# Designing a nanobody against a GSKIP domain-containing protein

A glycine set between two glutamates marks this site on a GSKIP domain-containing protein from Atheliaceae. Having no side chain, it leaves its backbone accessible beside a surface of strands, acidic residues and small hydrophobic patches. All structures and binding outcomes described here are computed, not measured.

Target sequence: MSVVSPGSPSLYNFDSDELERALEEQSFGISEFELEDSTSSLESSALVTLLEGEVVAISLSSRGYQLIRNPRSSSPRMGKIYEAIESLLQSVSPLYERKRRENLFAQLERWS

Starting nanobody: EVQLVESGGGLVQAGGSLRLSCVASGINAMLRPFAWYRQPPGNERDWVATITRTNIFYADSVKGRFTVSRDNAKNTLYLQMNSLEPEDTATYYCWDVPRWIWGQGTLVTVSS

In silico complex, binder last:
Amino acid sequence: MSVVSPGSPSLYNFDSDELERALEEQSFGISEFELEDSTSSLESSALVTLLEGEVVAISLSSRGYQLIRNPRSSSPRMGKIYEAIESLLQSVSPLYERKRRENLFAQLERWS
Amino acid sequence: EVQLVESGGGLVQAGGSLRLSCVASGINAMLRPFAWYRQPPGNERDWVATITRTNIFYADSVKGRFTVSRDNAKNTLYLQMNSLEPEDTATYYCWDVPRWIWGQGTLVTVSS
């Protein structure tokens, strides 16, 4: 029996460990994060303090990463799905983008 | 039920000072991230400051003039505003980050 197919219950369940690992890898470009307590088998979320100082809420589900709350927006940004957390963070944090570019440059210098 | 009540707003001349208070009821709120936002007349809410368990962040426009502090015993967050300018005129809101709850706001008017 297939465990992964359209319209069937998904074999994979998301938990907070995947989101936590993703955000830990982004420590160069964010100030801090805190996983939210209301984790489910279908979705996990975290409060992320940006280098700019504002806090946003990011979720991870089988569809990908999503900005689920942003205090600056009066319009919902729900529905934009990112495959990579880096893409989401670049969309909301110019300082993250700058730090990511700097970090990649430093890694390339080590390899040279 | 958790409520946030801002107070301390009023009319002040440019160069003056005010201290805003935000009282959180119902929980040990001061161990969690909080923020101050302001909404100038006819404009979107602007971020002012964030206080987390470990850090305090300020918007560039208020650095050196505004100071956030808290009194955990009173569940109260403070915003000390010095050297006020007419551009600081706004309704000031405190925001409970993890609960996504806003207070009702307190109006600050800075006259020239």

Residues are numbered sequentially along each chain, without an antibody numbering scheme. The nanobody's CDR2 loop hydrogen-bonds to target E32 through T52, T54 and N55, and to the target G53 backbone through T50, with F57 packed alongside. Framework residues Y37 and W47 meet target E54, while CDR3 covers target L47, V55, R69 and P71. All mutations are in the nanobody, and each round is compared with the current lead, initially this design.

Round 1. T50N and T52N weaken predicted binding. N50 keeps the hydrogen bond to the target G53 backbone, but N52 only grazes target E32, where threonine both bonded and packed. Asparagine's longer side chain may fit poorly here, though the two mutations cannot be separated.

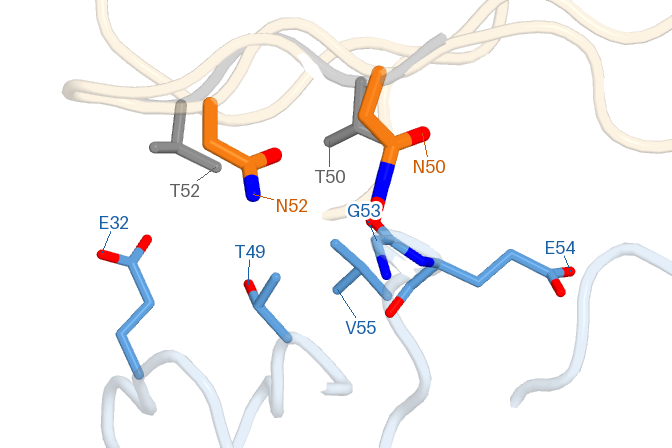
T50N and T52N near target E32, T49 and G53, with old side chains gray, new ones orange and target residues blue. Only one of the repeated predictions is pictured each time, with dashes for its possible hydrogen bonds; a bond that most other predictions lack is treated as absent in the text.

Round 2. With T50I and F57Y, the nanobody is predicted to bind much worse. No reliable pose emerges, so the new contacts are unknown. Isoleucine lacks the hydroxyl that T50 offers to target G53, while tyrosine adds one to the ring at 57; either could be responsible.

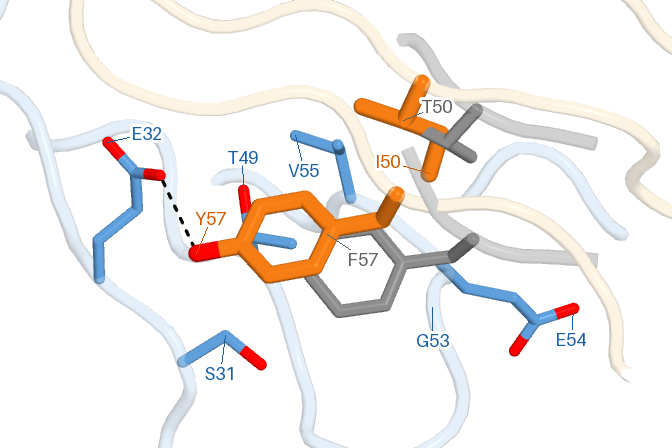
T50I and F57Y beside target S31, T49 and G53.

Round 3. T50D, F57A, W95F and V97L rank far lower. The nanobody docks differently: D50 forms a salt bridge with target R72, F95 meets target P76, and L97 rests on target I68 and P71. These contacts evidently do not replace the original interface.

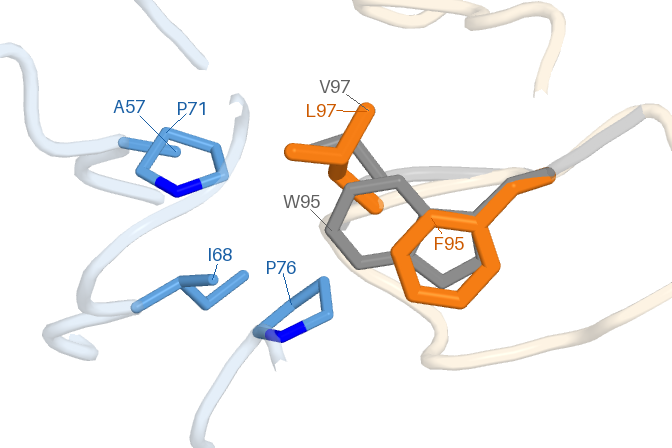
W95F and V97L near target I68, P71 and P76, with the old binder laid onto the new pose.

Round 4. N55D and P98V leave predicted binding about the same. V98 retains proline's contact with target L47 and reaches target E34. Positions 52, 54 and 55 all lose their hydrogen bonds to target E32, so those bonds may be dispensable or offset by new packing. The current lead stays.

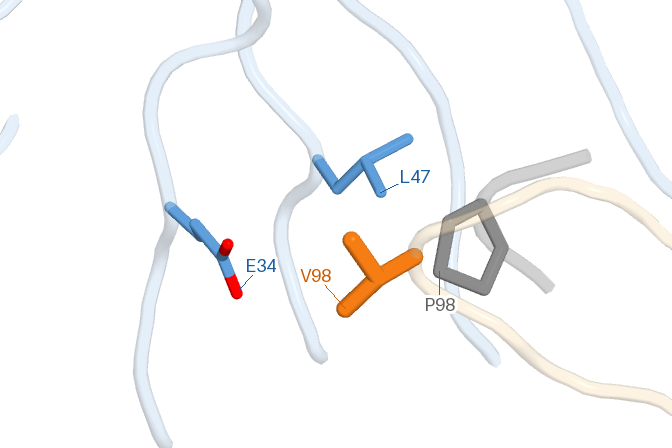
P98V beside target E34 and L47.

Round 5. T54R and F57L strengthen predicted binding and give a new lead. R54 lies against target E32 in place of threonine's hydrogen bond, and L57 keeps only phenylalanine's contact with target G53. Nanobody P33 and T52 gain packing on target V55 and T49, respectively. Positive charge may suit this acidic region, although R54 shows no salt bridge.

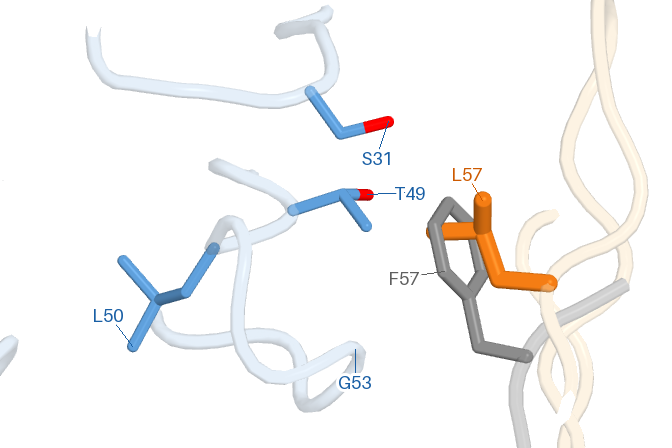
F57L near target S31, T49 and G53.

Round 6. T52R and W95E make the modelled interaction much weaker. The complex has no dependable pose. Arginine may be too large for threonine's place against target E32 and T49, and glutamate puts a charge where tryptophan covered the nonpolar ring of target P71.

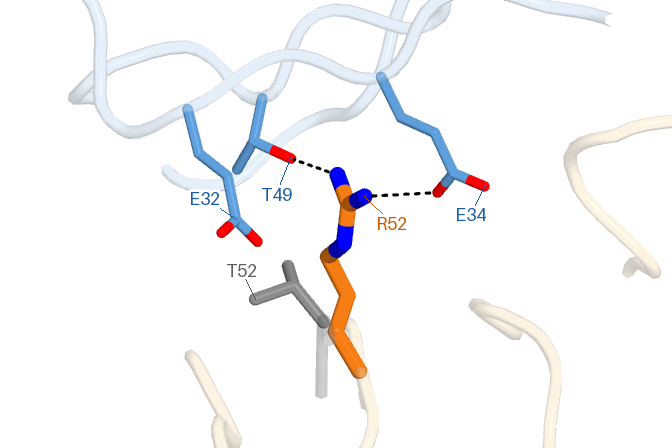
T52R near target E32, E34 and T49.

Round 7. The pair T50I and P98V ranks far lower. Again, the binding mode is unresolved. V98 was tolerated in round 4, whereas both designs carrying I50 lose their pose, which points toward the missing hydrogen bond to target G53.

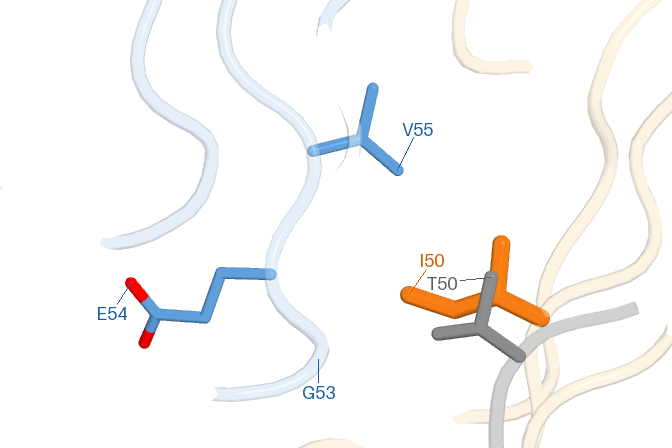
T50I beside target G53, E54 and V55.

Round 8. After R32N, T52D, L57P and P98L, predicted binding is much weaker. No pose is trustworthy enough to assign a cause. Aspartate at 52 could repel target E32, and proline at 57 could distort the nanobody's backbone.

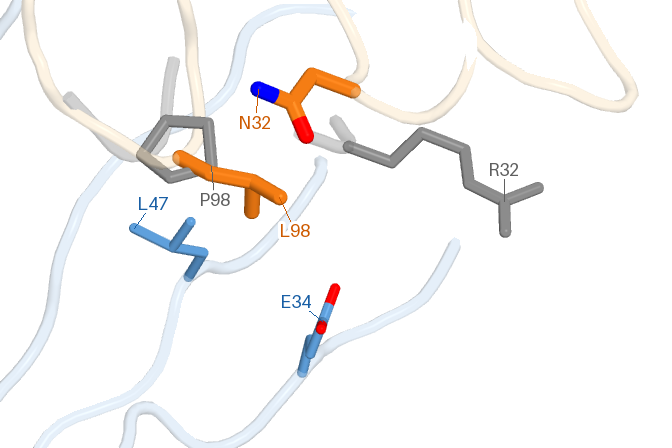
R32N and P98L near target E34 and L47.

Round 9. A variant with T52V, R53G, R54K and W100F is predicted to bind far worse. F100 preserves tryptophan's packing on target R69, N70 and P71, so the cost more likely lies in CDR2. There, V52 cannot hydrogen-bond to target E32, K54 loses contact, and removing nanobody R53 eliminates a salt bridge with target E34.

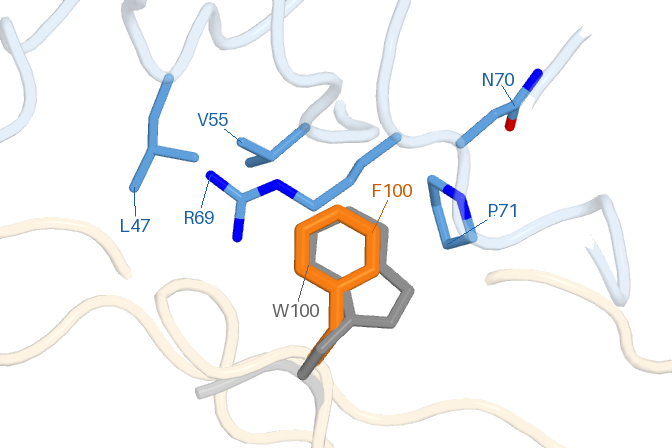
W100F beside target R69, N70 and P71.

Round 10. V97F and W100H rank lower. F97 adds target P71 to valine's contact with target V55, but the smaller H100 keeps only target R69, giving up N70 and P71. Lost coverage or crowding by the new phenyl ring could account for the result.

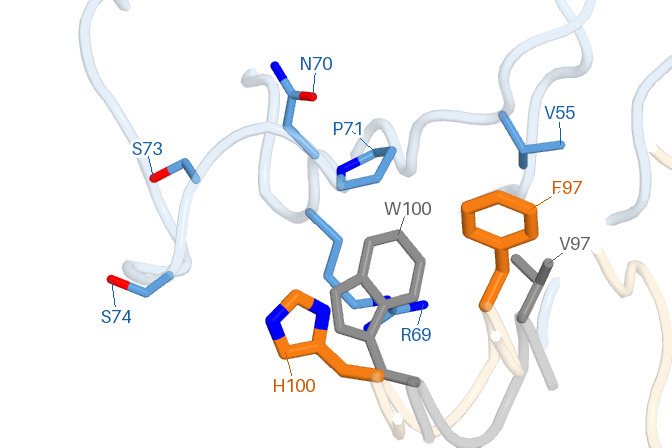
V97F and W100H near target V55, R69 and P71.

Round 11. With P33E and N55E, the modelled interaction gets much weaker. P33, in CDR1, had packed on target L47 and V55; E33 bonds to target T49 but sits close to target E32, where like charges probably repel. E55 makes no lasting contact, the pose shifts, and nanobody Y37 loses its hold on target E54.

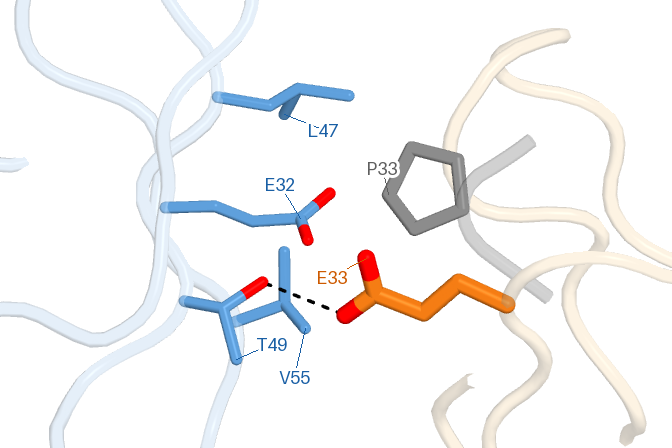
P33E among target E32, L47, T49 and V55.

Round 12. L57Y and W95F are predicted to bind better, and this variant becomes the current lead. Where leucine touched only target G53, tyrosine spreads over target S31, E32 and T49 and hydrogen-bonds to E32. F95 makes less contact with target P71 than tryptophan did, so Y57 is the likelier contributor. Its presence here also casts further suspicion on I50 in round 2.

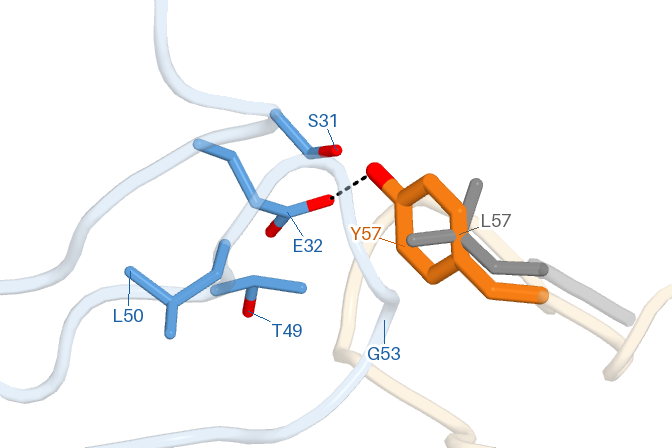
L57Y near target S31, E32, T49 and G53.

Round 13. T50Y and R53H leave predicted binding far weaker. Y50 packs on target T49 and V55 but gives up the bond to the target G53 backbone, and H53 loses arginine's salt bridge with target E34. The added packing apparently cannot compensate for these polar contacts.

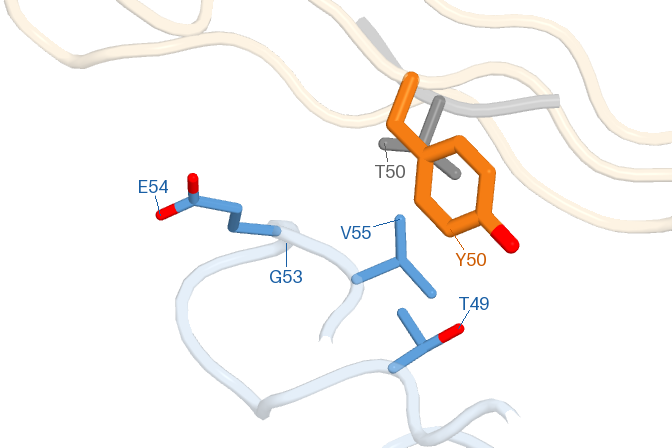
T50Y beside target T49, G53 and V55.

Round 14. I56T, F95W, P98N and W100D strengthen the modelled interaction, and all four are carried forward. The restored W95 covers target R69 and P71. N98 trades proline's packing on target L47 for a hydrogen bond to target E36, and its backbone bonds to target R69. D100 touches only target R69, a complementary charge, though no salt bridge appears; position 56 stays out of contact. Nanobody R32 now pairs with target E34 and bonds to the target L35 backbone, while nanobody R53 disengages. The gain cannot be assigned to any one mutation.

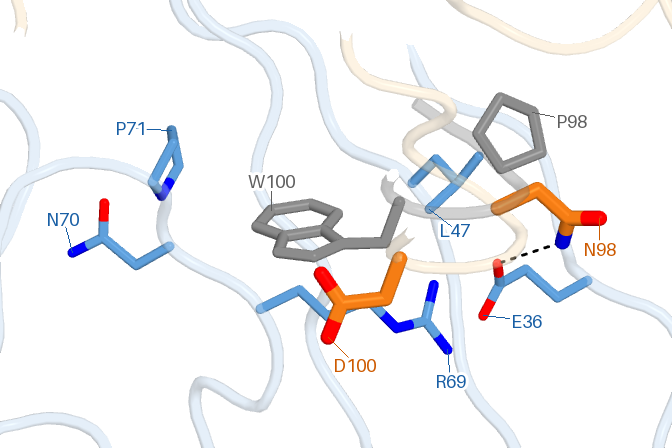
P98N and W100D near target E36, L47, R69 and P71.

Round 15. T52Y and D100N rank far lower. Y52 bonds to target E34 instead of E32, and nanobody R32 loses its links to target E34 and L35, perhaps displaced by the bulky ring. N100 still rests on target R69, but without aspartate's charge.

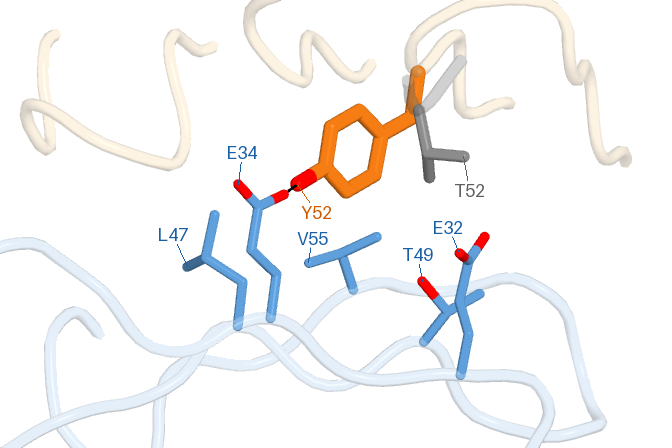
T52Y near target E32, E34 and T49.

Round 16. Predicted binding is much weaker with R53G and Y57D. The model cannot place the nanobody reliably. R53 had no persistent contact to lose, although glycine may loosen CDR2. Aspartate at 57 removes the aromatic surface and would bring negative charge toward target E32.

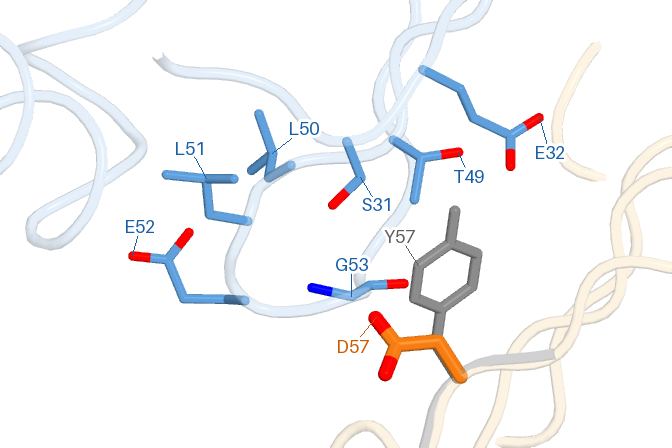
Y57D near target S31, E32, T49 and G53, with the variant laid onto the earlier design's pose.

Round 17. R53K, R54L, Y57A and N98V are predicted to bind worse. Positions 53 and 54 make little contact before or after. A57 keeps only target G53, and V98 loses the hydrogen bonds to target E36 and R69, making these two mutations the more plausible causes.

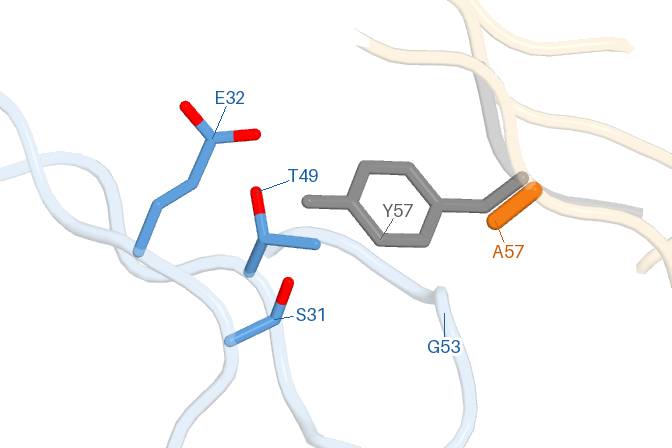
Y57A near target S31, E32, T49 and G53.

The best design is that of round 14, which ranks far higher than the start and has a confidently predicted interface. Its net mutations are T54R, I56T, F57Y, P98N and W100D.

Final nanobody: EVQLVESGGGLVQAGGSLRLSCVASGINAMLRPFAWYRQPPGNERDWVATITRRNTYYADSVKGRFTVSRDNAKNTLYLQMNSLEPEDTATYYCWDVNRDIWGQGTLVTVSS

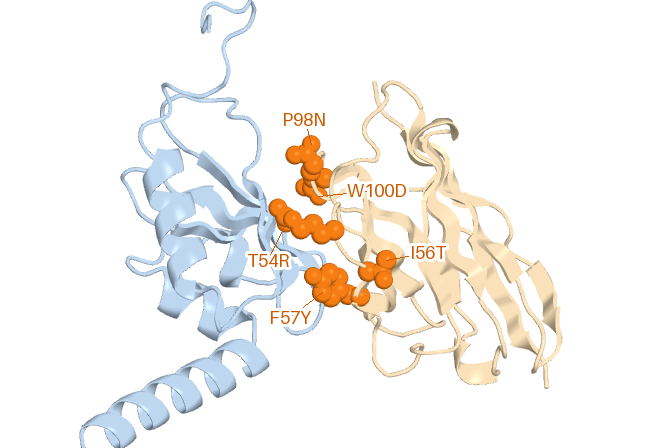
The whole final complex, with the target pale blue, the binder pale orange and side chains that differ from the start as orange spheres.

On this target, the predictions favor small hydrogen-bonding side chains at the center of the interface: threonine at nanobody position 50 for the target G53 backbone, and at 52 for target E32. Every variant replacing either ranks lower, though always alongside other mutations. Beside them, tyrosine at 57 supplies both packing and a bond to target E32.

The target's acidic edge is best matched in these models by nanobody R32, pairing with E34 and D37, and by N98, bonding to E36. Nanobody P33, V97 and W95 provide nonpolar cover for target L47, V55 and P71, while framework Y37 and W47 hold the region around target E54. Position 100 need not be aromatic, since the best design has aspartate there against target R69. The predictions argue against bulk at 50 or 52, acidic side chains at 33, 52 or 57 near target E32, and extra packing gained at the expense of the central hydrogen bonds.